The target was Mediator of RNA polymerase II transcription subunit 28, from Trichoplax.

Target sequence: MSENLIDQLEDNLKDCVNCIGKKLGEEDLKVVTDKFIECSQRVEDYFLKYGITQNKVKNITYGDVAQLKDELERKELLLKRNLDKLTEYQSTLDQLHQQDLTKWKE

Starting minibinder sequence: SEEEIEEALKELLNAAENALEIIKDMRELAKEIEELEKKDDDDDDDDEEEKILKKIIRVLIQSRPVFMNFLQKYIEMMMLL

Predicted complex (target, then binder):
């Protein structure tokens, strides 16, 4: 069970790197990064569950989880803002292309 | 610029290598945990469990900044394209 999650995490990392040479759309970028984040959280939860059973890891890990969760949320907000900007640029370019096409047909 | 893209790619690949090292450590740790779960309860080894708990803490503390740095470099690279 745990090896399958770690294999998935490695595969997601490789997929991210392999996609660098390809042109990805905004939805593909979000899909790839969301999969990596979700898989890494599942692996962390696996190790955290074991540590919580031992009590000792719970206190130390809980504080660090809160800090990294806050940083992840900040980076997710920045990613969302950048994706929104890309979508806005694409919409603007599509509008300009449509305007050029209608001018040509007139 | 091509120079900005080339530098960002170098940084991303370095971050990916660091992330792969963490994943390798996670895989080794998961094997250690599974071996402990197979032991009989009569052979309860508190020293071995404490060593594994310390490794779990170390891996979780190290992995989060490494994975976040990878995601940051990945997003920055894709924004340059």
């Amino acid at each position: 069970m745990s090896e399958n999650l770690i294999d998935q995490l490695e595969d997601n990392l490789k997929d991210c790197v392999n996609c660098i040479g390809k042109k990805l759309g905004e939805e593909d970028l979000k899909v790839v990064t969301d999969k990596f984040i979700e898989c890494s959280q599942r692996v962390e939860d696996y190790f955290l569950k074991y540590g919580i059973t031992q009590n000792k890891v719970k206190n130390i890990t809980y504080g660090d989880v809160a800090q990294l969760k806050d940083e992840l949320e900040r980076k997710e907000l920045l990613l969302k803002r950048n994706l929104d900007k890309l979508t806005e640029y694409q919409s603007t370019l599509d509008q300009l292309h449509q305007q050029d096409l209608t001018k040509w047909k007139e | 610029s091509e120079e900005e893209i080339e530098e960002a790619l170098k940084e991303l690949l370095n971050a990916a290598e660091n992330a792969l090292e963490i994943i390798k450590d996670m895989r080794e740790l998961a094997k250690e945990i599974e071996e402990l779960e197979k032991k009989d309860d009569d052979d309860d080894d508190d020293d071995e469990e404490e060593k594994i708990l310390k490794k779990i803490i170390r891996v979780l503390i190290q992995s989060r900044p490494v994975f976040m740095n990878f995601l940051q470099k990945y997003i920055e690279m894709m924004m340059l394209l």

Every structure and every effect on binding described here was predicted by computation, not measured.

## Variant 1: Phe70→Ile

The binder substitution Phe70→Ile was predicted to be harmful. In the starting design, which served as the first parent sequence, Phe70 projected from helix 2 into a hydrophobic patch of target Leu13, Cys16, Val17 and Phe36. The variant could not be placed reliably on the target, so its contacts were unknown. A smaller, branched side chain probably could not fill the space the ring had occupied.

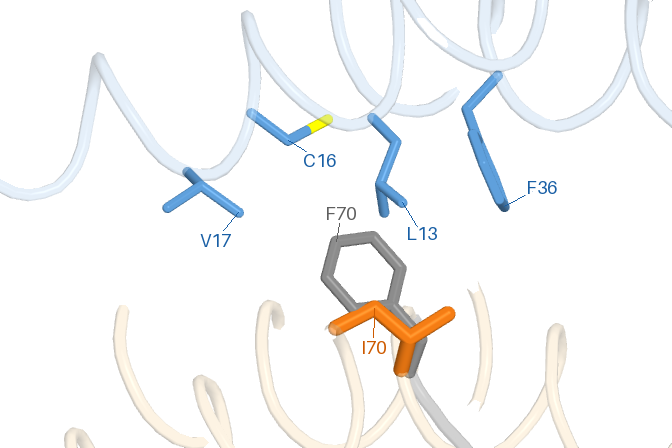
Phe70→Ile laid onto the parent pose, with the old side chain gray, the new one orange, and target Leu13, Cys16, Val17 and Phe36 blue. Only one of the repeated predictions is pictured each time, with dashes for its possible hydrogen bonds; the description keeps to bonds found in a majority of the models.

## Variant 2: Arg27→Tyr/Met68→Gln

The predicted effect of Arg27→Tyr/Met68→Gln was negative. On binder helix 1, Arg27 had rested against target Ile6 and formed salt bridges with Asp7 and Glu10. Tyrosine still reached these residues but offered the acids only neutral hydrogen bonds. On helix 2, Gln68 gained a contact with target Leu79. Lost charge pairing was a plausible cause, although the substitutions were not tested separately.

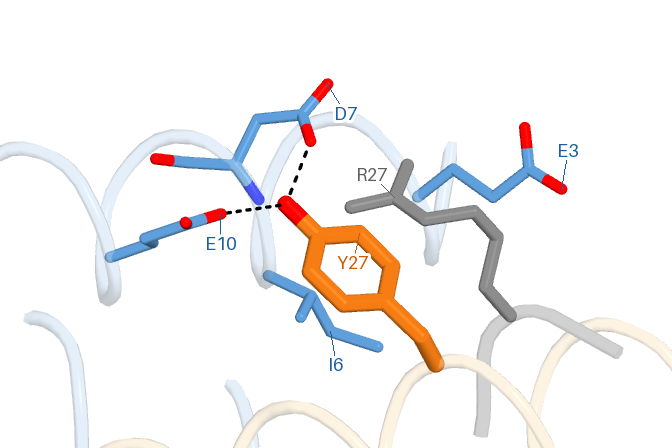
Arg27→Tyr with target Glu3, Ile6, Asp7 and Glu10.

## Variant 3: Met68→Leu

Met68→Leu was predicted to be harmless. The methionine had no consistent partner, whereas leucine met target Leu79. Elsewhere, binder Leu60 reached target Leu68, and binder Arg64 stopped packing against target Glu44. The added hydrophobic contacts brought no net advantage, and the parent sequence was kept.

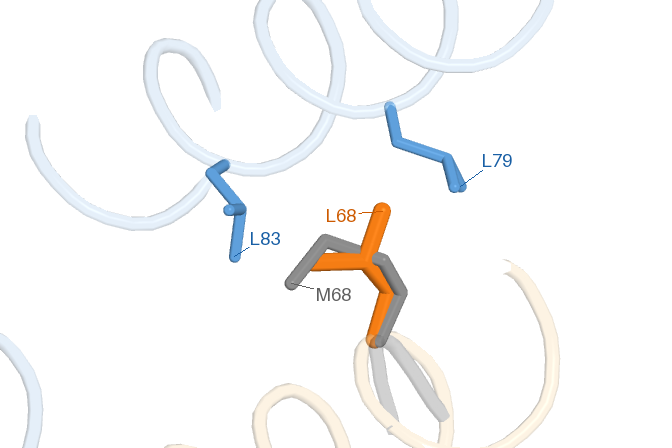
Met68→Leu with target Leu79 and Leu83.

## Variant 4: Ile33→Val/Leu53→Tyr

For Ile33→Val/Leu53→Tyr, the predicted effect was neutral. Shortening residue 33 on binder helix 1 preserved its contact with target Tyr50 but gave up Tyr46 and Phe47. On helix 2, Tyr53 stayed against target Gly51 and added a hydrogen bond to Asn55, while binder Leu60 picked up target Phe47. Gains and losses may have cancelled, and neither substitution was retained.

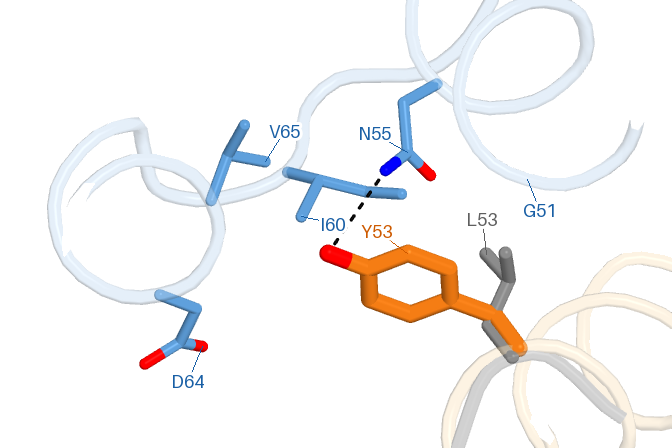
Leu53→Tyr with target Gly51, Asn55, Ile60, Asp64 and Val65.

## Variant 5: Ala19→Ile/Arg64→Val

Ala19→Ile/Arg64→Val had a negative predicted effect. Ala19 on binder helix 1 had sat against target Leu13, and Arg64 on helix 2 had formed a salt bridge with target Glu44. No dependable arrangement emerged for the new complex, leaving the cause uncertain. Isoleucine may have crowded a tight site, or valine may have deprived the target's glutamate of a polar partner.

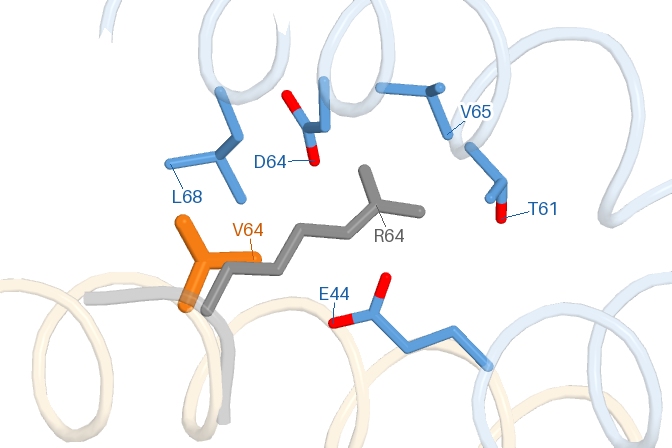
Arg64→Val laid onto the parent pose, with target Glu44, Thr61, Asp64, Val65 and Leu68.

## Variant 6: Ile33→Tyr/Ile57→Leu

Together, Ile33→Tyr/Ile57→Leu were predicted to be harmful. Binder Tyr33 kept target Tyr50 but lost Tyr46 and Phe47, while Leu57 on helix 2 gained target Leu68. Valine at position 33 had lost the same partners in variant 4 without a net penalty, so the contacts alone did not explain this result. Either the tyrosine's bulk or the change at position 57 could have contributed.

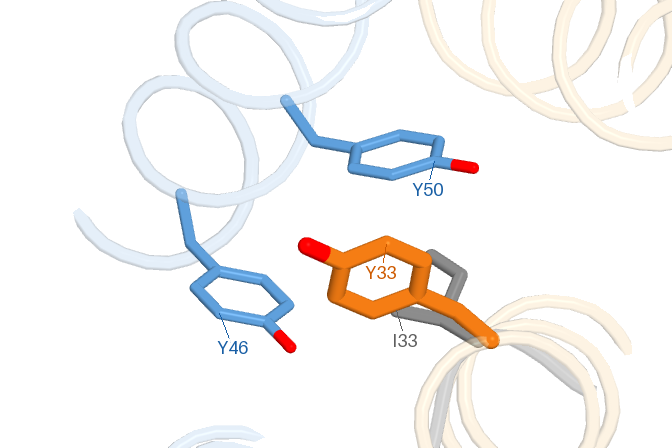
Ile33→Tyr with target Tyr46 and Tyr50.

## Variant 7: Ala19→Ser

On its own, Ala19→Ser had a neutral predicted effect. Serine lay against target Leu13 just as alanine had, suggesting that a small side chain could fit here even with a hydroxyl. Contacts shifted elsewhere, including at target Ile20, where binder Met77 took over from binder Leu9. The parent sequence was unchanged.

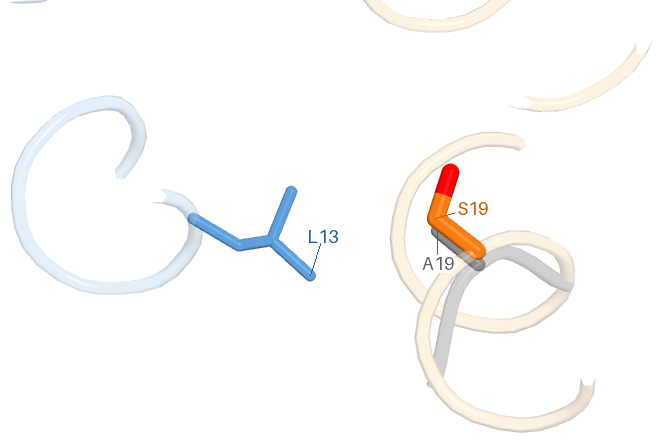
Ala19→Ser with target Leu13.

## Variant 8: Glu34→Asp

Glu34→Asp was predicted to be neither helpful nor harmful. Glu34 on binder helix 1 lay close to target Glu3, a potentially repulsive pairing. Aspartate shortened the side chain but left the same charge near the same neighbor, which may be why little changed. Glutamate stayed in the parent sequence.

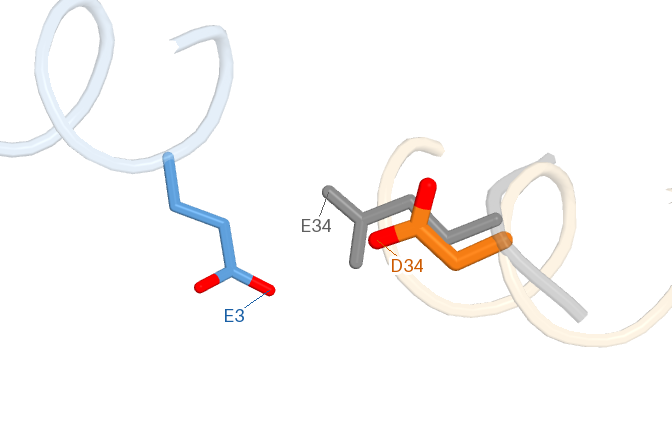
Glu34→Asp with target Glu3.

## Variant 9: Leu29→Ala/Arg64→His

The pair Leu29→Ala/Arg64→His was predicted to be harmless, though it was not carried forward. On binder helix 1, alanine still reached target Phe47. Binder His64 replaced the salt bridge to target Glu44 with a hydrogen bond and also met target Lys75. Read alongside variant 5, this suggested that a polar partner for that glutamate could suffice without a full positive charge.

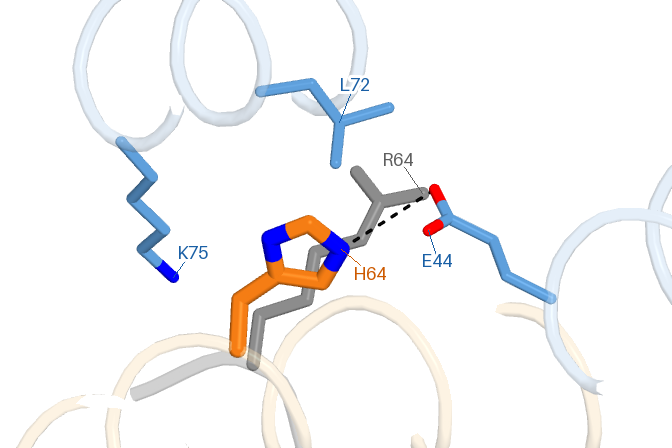
Arg64→His with target Glu44, Leu72 and Lys75.

## Variant 10: Leu81→Gln

The predicted effect of Leu81→Gln was positive. At the binder's C-terminus, just beyond helix 2, leucine had only grazed Ile20 in a target loop. Glutamine formed a hydrogen bond to that residue's backbone. Loops often leave backbone groups available for bonding, so an amide probably suited this site better than a scarcely used hydrophobic side chain. This variant became the parent sequence.

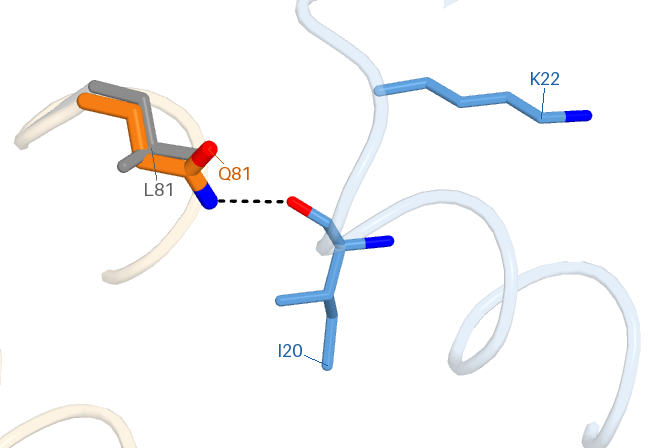
Leu81→Gln with target Ile20 and Lys22.

## Variant 11: Leu71→Phe

Leu71→Phe was predicted to be strongly harmful. Leu71 on binder helix 2 had nestled among target Thr33, Phe36 and Ile37. Phenylalanine kept those neighbors and added target Leu79, while on the other helix binder Leu20 lost target Glu10. These contacts did not account for so large a penalty. The rigid, bulkier ring may have strained a site that leucine already filled.

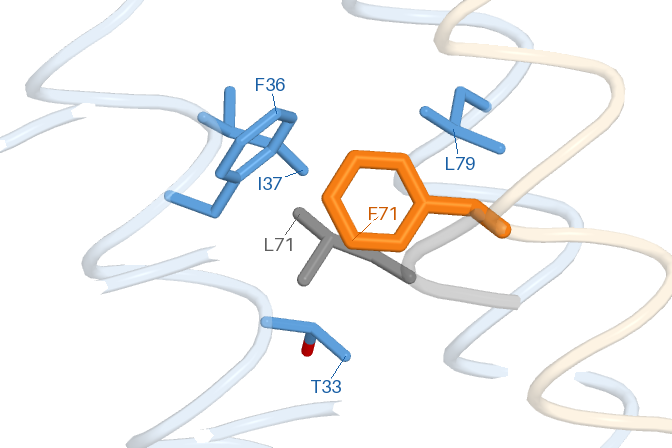
Leu71→Phe with target Thr33, Phe36, Ile37 and Leu79.

## Variant 12: Leu20→Met/Tyr74→Phe

In combination, Leu20→Met/Tyr74→Phe were predicted to be helpful. Met20 on binder helix 1 kept leucine's contacts with target Glu10 and Leu13. On helix 2, removing the hydroxyl of Tyr74 sacrificed a hydrogen bond to the backbone of target Cys16. The ring nevertheless stayed against target Cys16, Leu29 and Thr33 and gained Cys19 and Val32.

Elsewhere, binder Arg64 gained a salt bridge with target Glu76, and binder Gln81 lost its bond to target Ile20. A plain ring may have fitted the largely nonpolar pocket better, but neither substitution could be credited alone. Both entered the parent sequence.

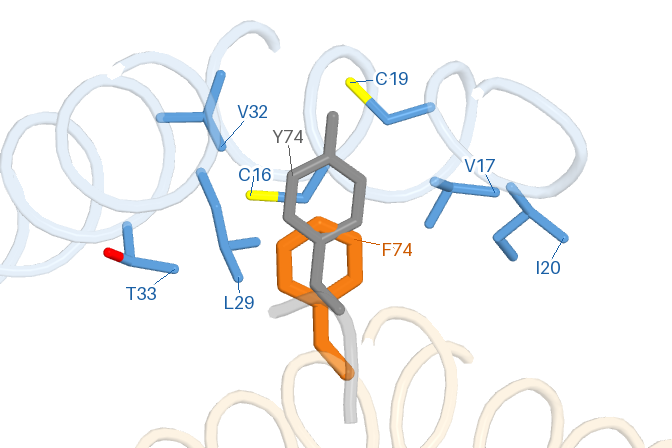
Tyr74→Phe with target Cys16, Val17, Cys19, Ile20, Leu29, Val32 and Thr33.

## Variant 13: Leu53→Glu

Leu53→Glu had a neutral predicted effect and was not retained. In the current parent sequence, binder Leu53 touched target Gly51, Gln54 and Val57, and glutamate lost only Gly51. Tolerance of a charge here, as of tyrosine earlier, suggested that this position depended little on hydrophobic burial.

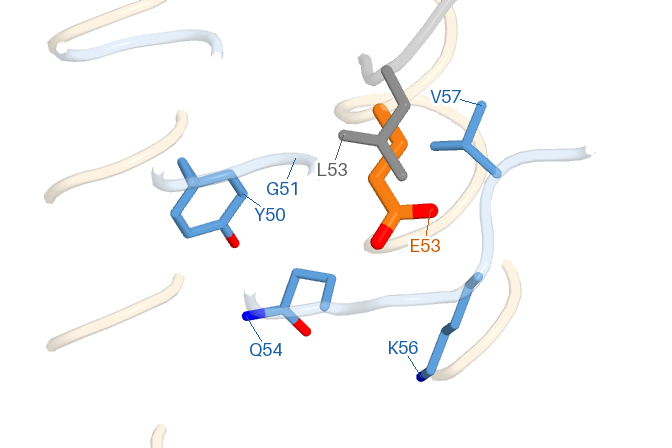
Leu53→Glu with target Tyr50, Gly51, Gln54, Lys56 and Val57.

## Variant 14: Pro65→Ser/Phe74→His

With Pro65→Ser/Phe74→His, the predicted effect was negative. Serine in binder helix 2 loosened the contact that proline had made with target Lys75. Binder His74 restored the hydrogen bond to the backbone of target Cys16 and touched Ile20, but lost Cys19, Leu29, Val32 and Thr33. As in variant 12, nonpolar coverage seemed to matter more than that bond, although the serine may have shared the blame.

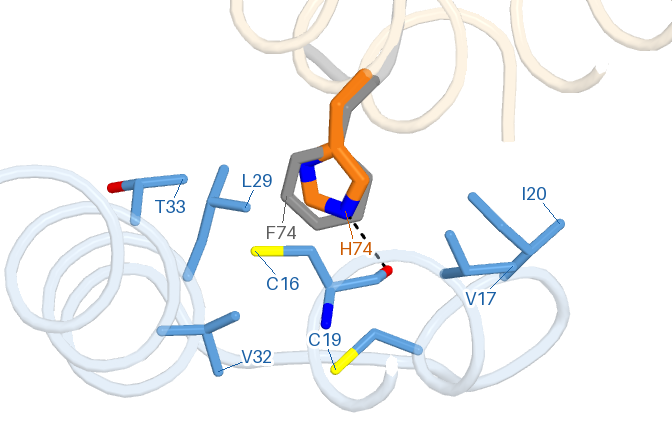
Phe74→His with target Cys16, Val17, Cys19, Ile20, Leu29, Val32 and Thr33.

## Variant 15: Leu29→Lys/Glu49→Lys

Leu29→Lys/Glu49→Lys was predicted to be harmless. Binder Lys29 still leaned on target Phe47, plausibly through the hydrocarbon part of its side chain. Early in binder helix 2, Glu49 had only brushed target Tyr50 and Gln54, and lysine brushed just Gln54. Such weak engagement may explain why reversing the charge mattered little. Neither lysine was kept.

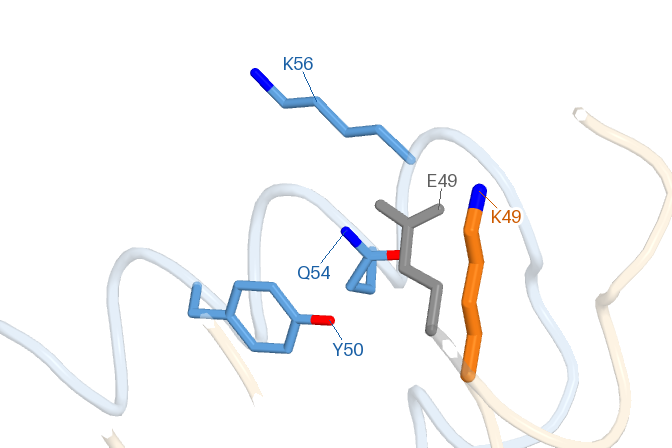
Glu49→Lys with target Tyr50, Gln54 and Lys56.

## Variant 16: Ala16→Gly/Leu36→Ile

Ala16→Gly/Leu36→Ile left predicted binding about the same. Both positions on binder helix 1 were marginal to the interface. Residue 16 kept a faint contact with target Leu13 and lost one with Val17, while residue 36 skimmed target Tyr50 before and after. There was probably little to lose at either site, and the parent sequence stood.

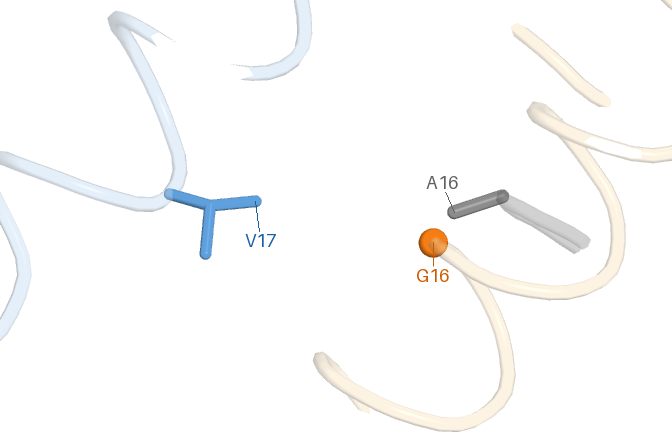
Ala16→Gly with target Val17.

## Variant 17: Leu12→Ala/Glu49→Leu

Leu12→Ala/Glu49→Leu had a positive predicted effect. On binder helix 1, Ala12 gave up most of leucine's contact with target Ile20. Binder Leu49 settled against target Gln54, which glutamate and lysine had only grazed. Binder Ser63 also gained a hydrogen bond to target Glu44, and binder Met20 and Ala30 met target Lys14 and Phe47, respectively.

Closer packing by an uncharged residue 49 may have helped, but so might a shift allowed by the smaller residue 12. Both substitutions joined the parent sequence.

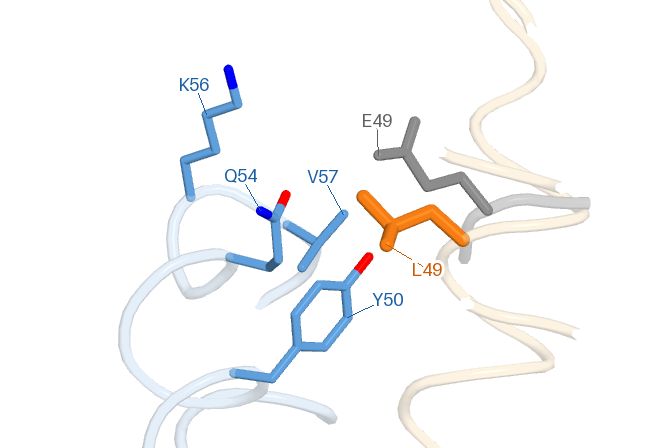
Glu49→Leu with target Tyr50, Gln54, Lys56 and Val57.

## Variant 18: Asp42→Gly/Ile61→Ser

The predicted effect of Asp42→Gly/Ile61→Ser was neutral. Residue 42, in the loop between the binder's helices, had no lasting target contact in either form. On helix 2, serine lost isoleucine's slight contact with target Leu68, which had apparently contributed little. The pair was not adopted.

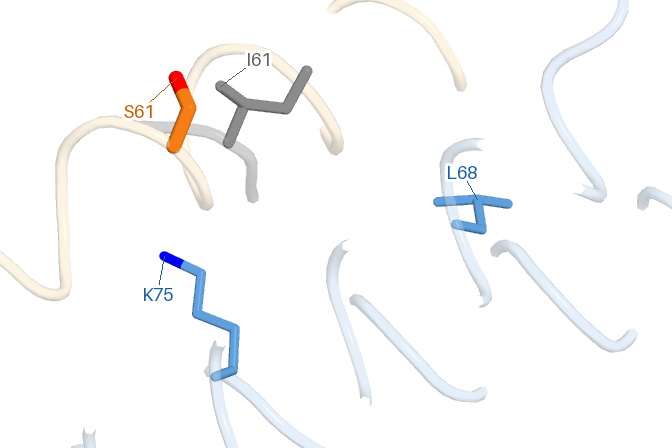
Ile61→Ser with target Leu68 and Lys75.

## Variant 19: Lys31→Gln/Asp46→Glu

Lys31→Gln/Asp46→Glu was predicted to be harmless. Residue 31 on binder helix 1 was only just within reach of target Glu3, whether lysine or glutamine. On helix 2, the longer Glu46 made a glancing contact with target Lys58 that aspartate had lacked. Neither charge pairing seemed close enough to matter, and the parent sequence was kept.

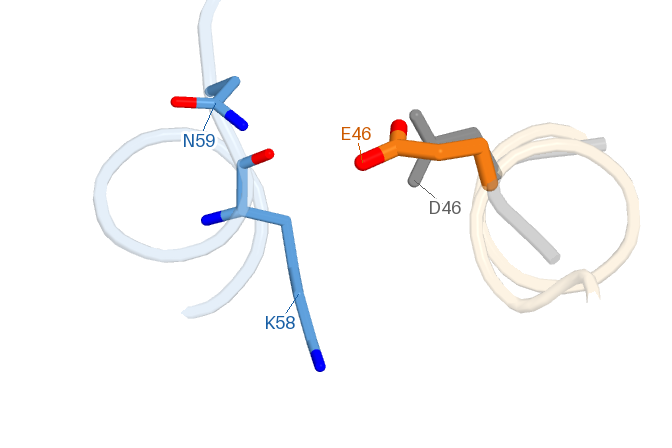
Asp46→Glu with target Lys58 and Asn59.

## The final design

The best design overall was variant 17, which carried Leu12→Ala/Leu20→Met/Glu49→Leu/Tyr74→Phe/Leu81→Gln. Relative to the start, their combined predicted effect was strongly positive, and the interface was modelled with confidence.

Final sequence: SEEEIEEALKEALNAAENAMEIIKDMRELAKEIEELEKKDDDDDDDDELEKILKKIIRVLIQSRPVFMNFLQKFIEMMMLQ

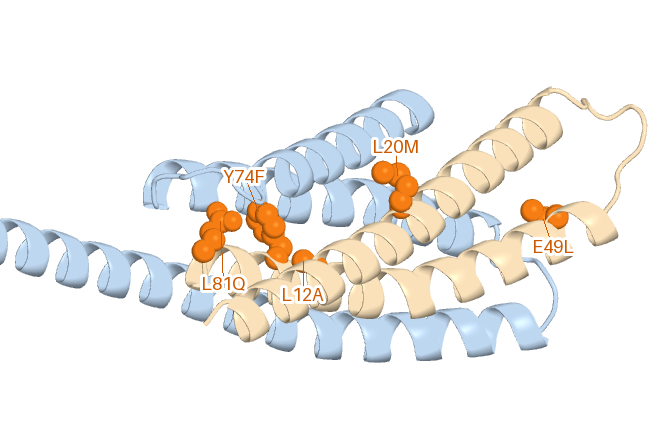
The whole final complex, with the target pale blue, the binder pale orange, and side chains that differ from the start as orange spheres.

## What the predictions favored

The predictions favored a closely fitted hydrophobic face on binder helix 2. Phe70 lay against target Leu13, Cys16, Val17 and Phe36, binder Leu71 against target Thr33, Phe36 and Ile37, and binder Phe74 in the pocket around target Cys19, Leu29 and Val32. On helix 1, a small residue 19 and a methionine at 20 were compatible with target Leu13, while binder Met26, Ala30 and Ile33 covered target Phe47.

Around this core, the favored design gave the target's acids polar partners: binder Arg27 for Asp7 and Glu10, and binder Ser63 and Arg64 for Glu44, with histidine tolerated at 64. Binder Gln81, the only helpful substitution tested alone, ended up hydrogen bonded to the backbone of target Gly21 and Lys22. Binder Leu49, against target Gln54, was favored in company with Ala12, while binder positions 29 and 53 accepted varied chemistry.

The clearest things to avoid in the binder were phenylalanine at 71 and isoleucine at 70, each predicted to be harmful alone despite remaining hydrophobic. With less certainty, because they came in paired substitutions, the predictions also disfavored removing the charge at 27, enlarging 19 or 33, and placing valine at 64 or histidine at 74.